# Reading a minibinder's interface with an RCK C-terminal domain

The surface this binder covers is a patch of strands and neighboring loops on an RCK C-terminal domain-containing protein from Thermaceae. The 64-residue minibinder meets it mainly with helices 2 and 3 and the loop between them.

Target sequence: MKVEEVVLPGVGRKYTITVKSGDRIVIVVHSSGKRELQYFEAGEEDEPTVALDLTDEEARELGAILAGVLFHPEAVGDTRSKLGAKVIEWVKVLPGSKLAGKRVGDLALPPGAHLLAVDRPGAPLIPHPGPDVVLEVGDTLVVAGSREAVEALKGSF

Starting binder: SEEEEEEEEVKEMMEEIAEEFGIDVDYVKKLYDYFKELLEKDGFTPFEVLSIIRQILRRYLRNN

Predicted structure:
């Protein structure tokens, strides 16, 4: 699988995913959280076979189903309530973020939210980061837990 | 026992993850032990923890 990423100034980021068949999936992640998703059959350059828009929430639910995280066969009949129980999210420390310069031990983690790792560019992954780890611009926080707890944690940033 | 069966399945999945990403299975086990401790209290199953590890590694290794 090949993935290409392009910044779209004023819009967001565009990902072009080429799978083994040669088909392409194009995803535009808007700064608003909206996703535009297009599917192109191999050899088709200009006209997608499928085009649809997803809200931020819909995209996160679809991603969980695709990844198989938190999906169980017995959940198929009532997928919405069970898919919303557990989430994993990647949160980037942006310039000007309240996270920049904070110690992991000073994060106010709601009950049911966990910081699993810090992914720092050019460095080994920092799983289960200690309380003295200082967050830096460019870090990606891997957080997991209940949807409510993870959203509360993200909202406190 | 049921616990022994689960542990064997977990061990097999760790080996599969290590092979998939070309990394040491001991590193996968280290991640599993850490994340299990954090997530077990919230009802994450061993298979859910391993799925999380696979997603983290897939993203981490592609970006590095």

Every structure and outcome here comes from computation, not from measurement. Each variant is compared with the template it is built on, meaning the best design so far.

## Tyr60His

The binder's Tyr60, in helix 3, rests against target Pro124 and Leu125 and hydrogen bonds to the Leu125 backbone. Predicted binding strength for Tyr60His is higher than for the starting design.

His60 keeps both packing partners, gives up the backbone bond, and hydrogen bonds to target Asp119 instead. The shorter ring probably suits this spot, where an acid sits beside nonpolar residues. This variant becomes the template.

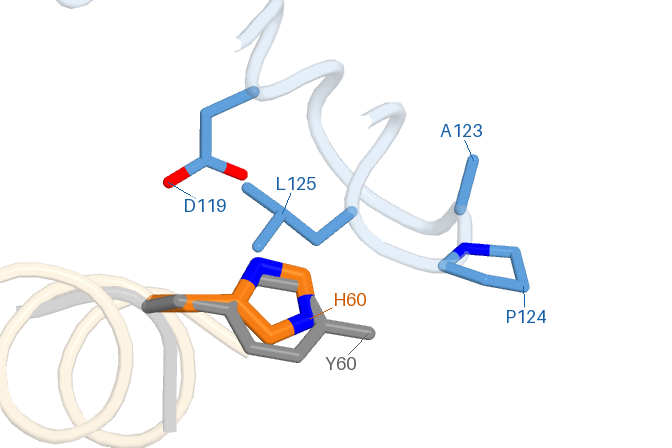
Tyr60His beside target Asp119, Pro124 and Leu125, with the old side chain gray, the new one orange and target residues blue. Only one of the repeated predictions is pictured each time, with dashes for its possible hydrogen bonds; some don't hold up in repeat predictions, and the text doesn't count them.

## Asp42Glu

Binder Asp42, in helix 2, hydrogen bonds to target His114. The affinity prediction for Asp42Glu is an improvement over the template.

Glu42 holds that bond and also lies against His114 and target Gly112, plausibly thanks to its extra methylene. Elsewhere, binder Leu39, Glu48 and Arg58 pick up target Ala144, Val69 and Glu61, respectively. The change carries forward.

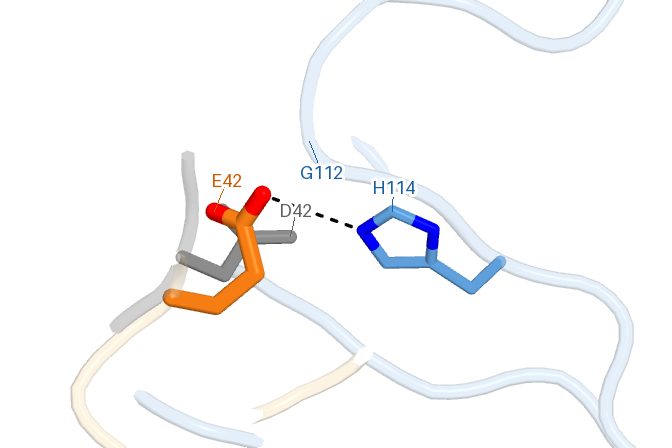
Asp42Glu with target Gly112 and His114.

## Arg58Met

Binder Arg58, in helix 3, forms salt bridges with target Glu57 and Glu61. Arg58Met is likely a wash.

Met58 finds no lasting partner, so those bridges seem to add little, as is common for ion pairs exposed to water. The template keeps Arg58.

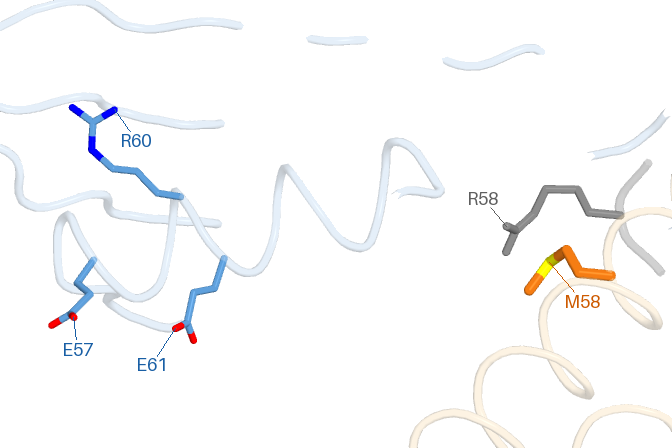
Arg58Met with target Glu57, Arg60 and Glu61.

## Arg58Lys

Here the same bridging arginine becomes lysine. In the model, this variant engages the target about as strongly as the template does.

Lys58 preserves both salt bridges. Since keeping and removing the charge come out alike, the position looks tolerant. The template is unchanged.

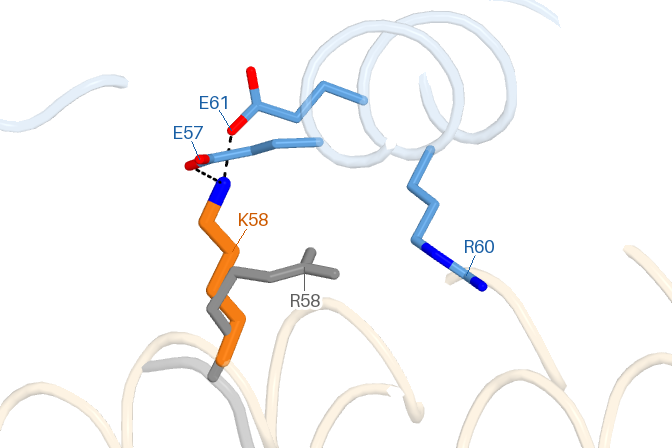
Arg58Lys with target Glu57, Arg60 and Glu61.

## Arg59Tyr

Binder Arg59, in helix 3, leans on target Trp90. Introduce Arg59Tyr and you get no real shift in predicted binding.

The ring reaches target Asp119 and Thr140 as well as Trp90, yet the wider contact brings no evident gain. Arg59 stays.

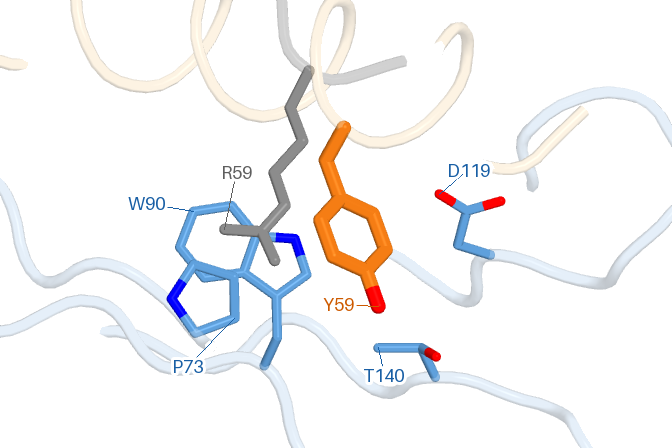
Arg59Tyr with target Trp90, Asp119 and Thr140.

## Glu42Lys

Binder Glu42 touches target Gly112 and hydrogen bonds to His114. Modelled binding for Glu42Lys is far weaker than for the template.

Lys42 still touches His114, but the hydrogen bond goes, as do binder Leu38's contacts with that histidine. Both acids tried here can accept a hydrogen bond and a charged lysine cannot, which may explain the drop. Glu42 stays.

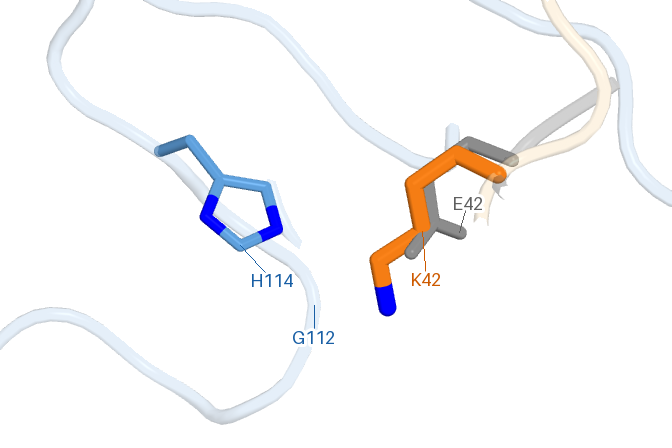
Glu42Lys with target Gly112 and His114.

## Glu20Asp/Ile52Val/Gln55Leu/His60Val

Binder Glu20, in helix 1, has no regular target partner. In helix 3, Ile52 sits on target Ile88, Gln55 on Trp90, and His60 bonds to Asp119. The affinity prediction is a decline from the template.

Leu55 keeps Trp90, but Val52 trades Ile88 for target Leu70, and Val60 only grazes Asp119 and Leu125. Losing the histidine's bond is a reasonable suspect, though no change is isolated. The set is dropped.

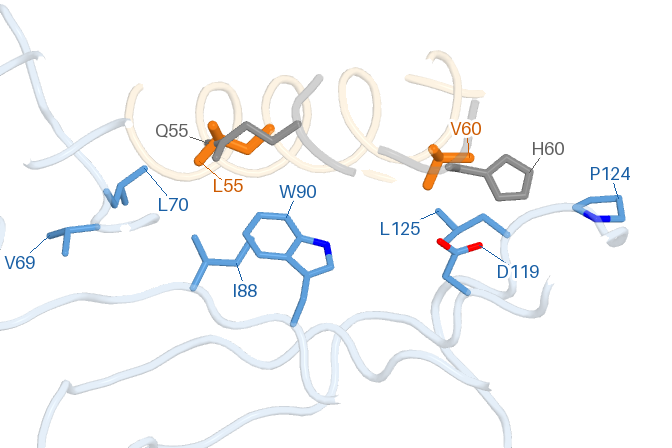
Gln55Leu and His60Val with target Trp90, Asp119, Pro124 and Leu125.

## Tyr34Trp/Leu39Ala/Phe44Arg/Ile56Val

Binder Tyr34, in helix 2, touches target His128, and Leu39 covers Leu116 and Ala144. The loop's Phe44 meets target Lys86 and Gly145, while Ile56 in helix 3 contacts Ile88, Leu125 and Val142. This combination is likely a major setback.

The model cannot place the binder reliably, so there are no contacts to read. Shrinking two hydrophobic side chains and putting a positive charge near Lys86 could each hurt. None of the changes is kept.

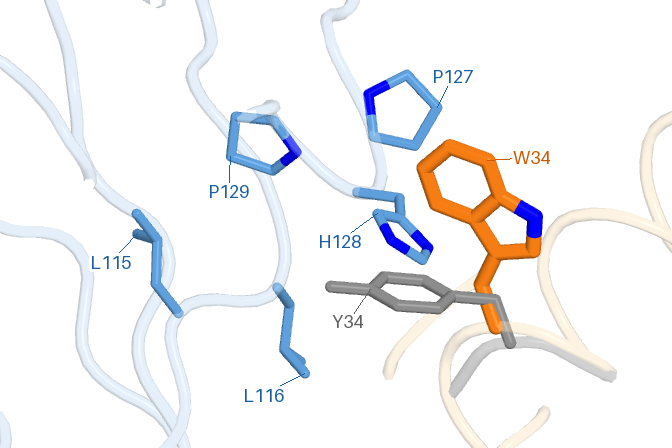
Tyr34Trp, laid onto the template's pose, with target Leu116, Pro127 and His128.

## Tyr34Leu/Leu38Ala/Leu39Met/Glu48Phe

Along with Tyr34 and Leu39, this variant changes binder Leu38, which packs against target His114 and has a backbone hydrogen bond with it, and Glu48 in helix 3, which touches target Val69 and pairs with Lys86. It is predicted to engage the target less strongly than the template does.

The binder shifts. Leu34 touches target Pro127 and His128, Ala38 loses the backbone bond, Met39 lets go of Ala144, and Phe48 lies on Ala67 and Val69. Binder Glu42 now pairs with Lys86, apparently without making up for the losses. The template stands.

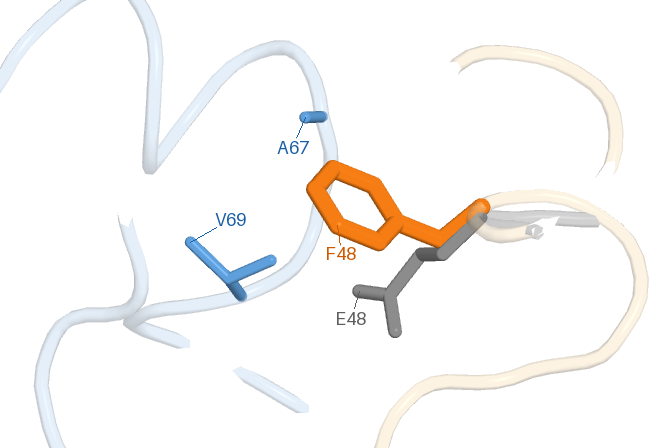
Glu48Phe with target Ala67 and Val69, the old binder laid onto the new pose.

## Glu48Gly

This time binder Glu48, the partner of target Lys86 and Val69, changes alone. Introduce Glu48Gly and you get a decline in predicted binding.

The binder repositions, with Gly48 bonding backbone to backbone with target Ala67. Binder Gly43 loses its backbone bond to Lys86, and new contacts from binder Arg62 do not appear to compensate. The salt bridge may anchor the pose, although glycine could also loosen the helix. Glu48 stays.

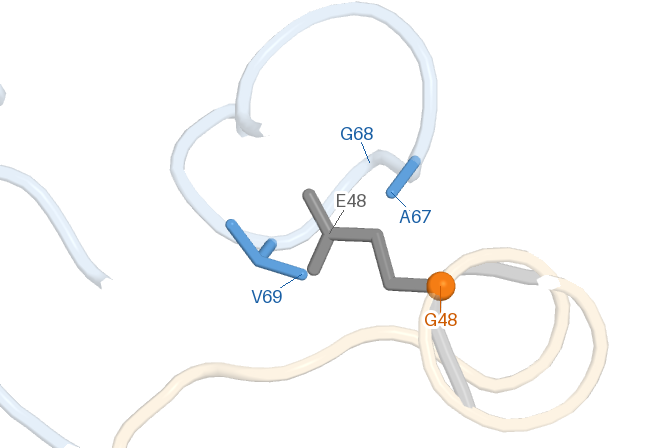
Glu48Gly with target Ala67, Gly68 and Val69, the old binder laid onto the new pose.

## Glu16Asp/Leu31Phe/Leu39Phe/Ser51Glu

Binder Glu16, in helix 1, pairs with target Arg60. Leu31 and Leu39 in helix 2 rest on target Pro127 and on Leu116 and Ala144, respectively, and Ser51 in helix 3 touches Val69. Expected binding strength is far lower than for the template.

Asp16 and Glu51 lose their partners. Both phenylalanines find packing, but the binder moves and Leu38's backbone bond to target His114 breaks. The rings may be too bulky, though the blame cannot be divided. The set is discarded.

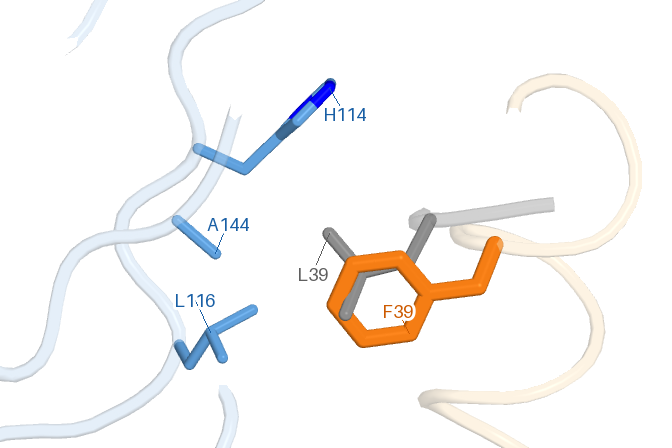
Leu39Phe with target His114, Leu116 and Ala144.

## Glu20Trp

Binder Glu20 makes no consistent contact with the target. The affinity prediction for Glu20Trp shows no real departure from the template.

Trp20 finds no partner either, so this position probably lies outside the working interface. Glu20 stays.

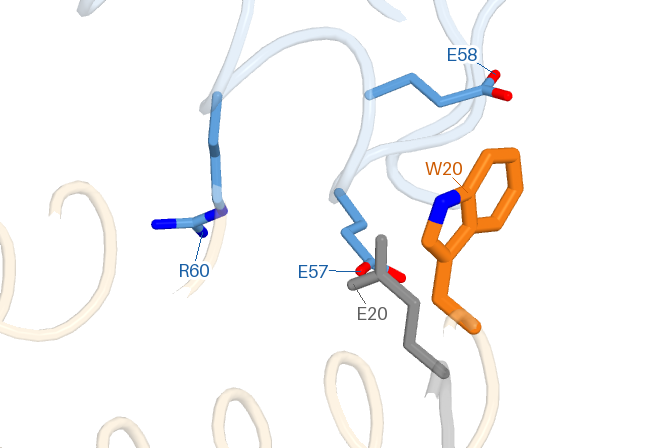
Glu20Trp with target Glu57, Glu58 and Arg60.

## Ile56Ala

Binder Ile56 nestles among target Ile88, Leu125 and Val142. Ile56Ala is likely a setback.

Ala56 leaves all three and merely brushes target Trp90. A methyl group is presumably too small to fill this hydrophobic patch. Ile56 stays.

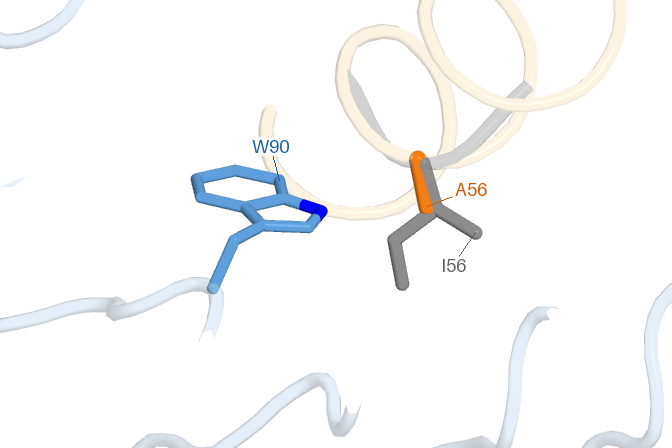
Ile56Ala with target Trp90, the old binder laid onto the new pose.

## Tyr34Asn

Binder Tyr34 lies against target His128. The Tyr34Asn variant is computed to engage the target about as strongly as the template does.

Asn34 still reaches His128, and binder Phe35 gains target Pro127. An aromatic ring seems unnecessary at position 34. The template is unchanged.

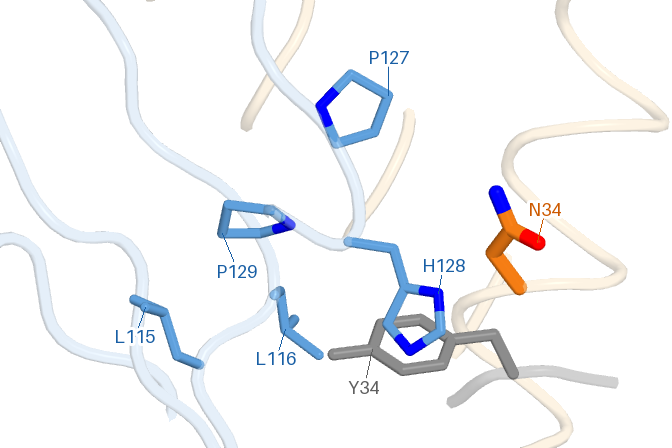
Tyr34Asn with target Leu116, Pro127 and His128.

## Tyr34Asp/Phe35His/Leu38Val/Arg62Pro

Binder Tyr34, Phe35 and Leu38 touch target His128, Leu116 and His114, respectively, while Arg62 has no stable partner. Introduce these four changes and you get a steep decline in predicted binding.

No trustworthy pose emerges. Histidine is a more polar neighbor for Leu116, valine is less suited to helices, and proline can disrupt them, but these are only candidate explanations. The template stands.

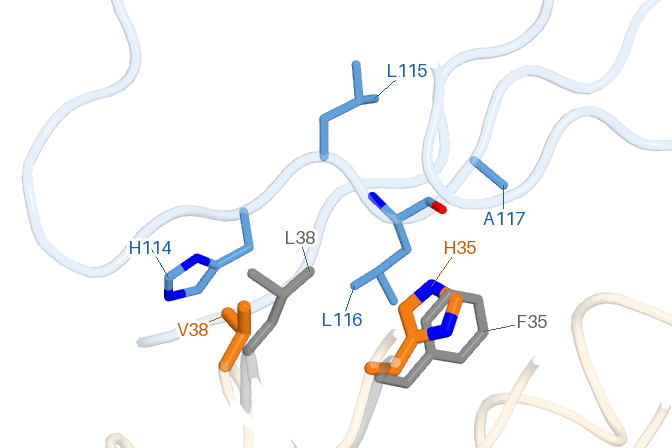
Phe35His and Leu38Val, laid onto the template's pose, with target His114 and Leu116.

## Arg59Lys

Binder Arg59 rests on target Trp90. Predicted binding strength for Arg59Lys is about level with the template.

Lys59 keeps the contact. Arginine, lysine and tyrosine perform alike, perhaps because each can lie along the tryptophan ring. The change is not adopted.

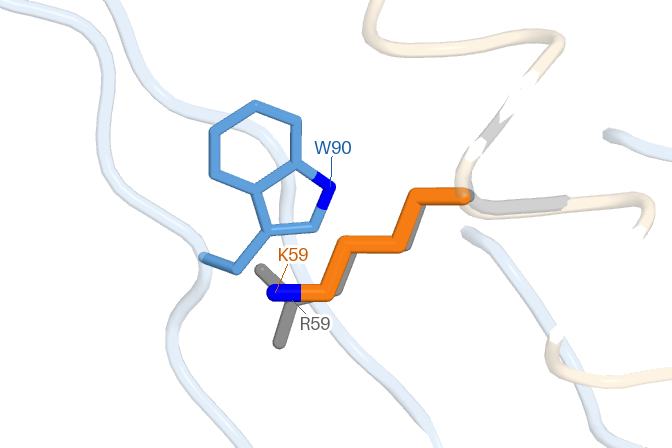
Arg59Lys with target Trp90, the old binder laid onto the new pose.

## Glu19Ala/Leu31Met/Tyr34Asp/Arg59Tyr

Binder Glu19, in helix 1, has no steady partner, while Leu31, Tyr34 and Arg59 touch target Pro127, His128 and Trp90, respectively. The affinity prediction is an improvement over the template.

Ala19 remains unengaged, Met31 keeps Pro127, Asp34 hydrogen bonds to His128, and Tyr59 spans Trp90, Asp119 and Thr140. Binder Phe35 also gains target Pro127, and Ile56 gains Leu116. The new hydrogen bond is an appealing explanation, since Arg59Tyr alone is neutral, but no single change can be credited. All four carry forward.

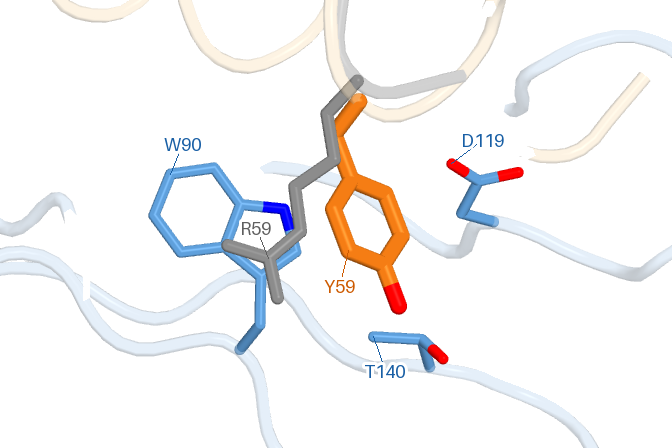
Arg59Tyr with target Trp90, Asp119 and Thr140.

## What this target wants from a binder

The best design is Glu19Ala/Leu31Met/Tyr34Asp/Asp42Glu/Arg59Tyr/Tyr60His. It has a confidently modelled interface and is predicted to bind far better than the starting design.

Final binder: SEEEEEEEEVKEMMEEIAAEFGIDVDYVKKMYDDFKELLEKEGFTPFEVLSIIRQILRYHLRNN

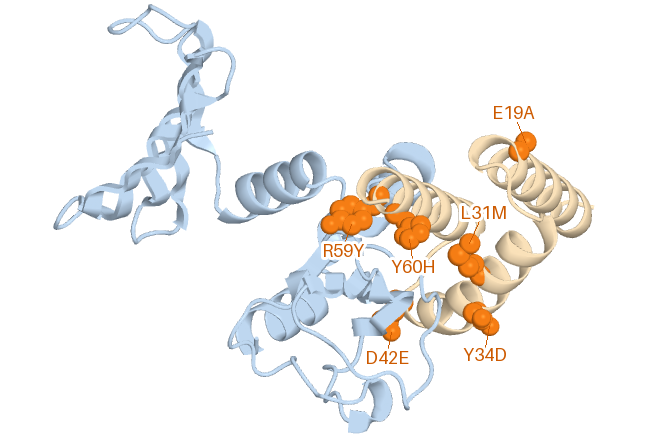
The whole final complex, with the target pale blue, the binder pale orange and side chains that differ from the start as orange spheres.

The predictions favor a hydrophobic center with well-placed polar partners around it. Binder Ile56 needs enough nonpolar bulk to reach target Leu125 and Val142. Phe35, Leu38, Leu39, Phe44 and Ile52 supply further packing and look worth preserving, though they are only ever changed in groups.

The best-supported polar choices are binder Glu42 for target His114, His60 for Asp119, and Glu48 for Lys86. Asp34 opposite target His128 is promising but never tested alone. Binder positions 20, 58 and 59 tolerate the single changes tried.

The predictions argue against lysine at binder position 42, glycine at 48 and alanine at 56. They also suggest caution about resizing several packing residues at once, which here tends to shift the pose or leave it undefined.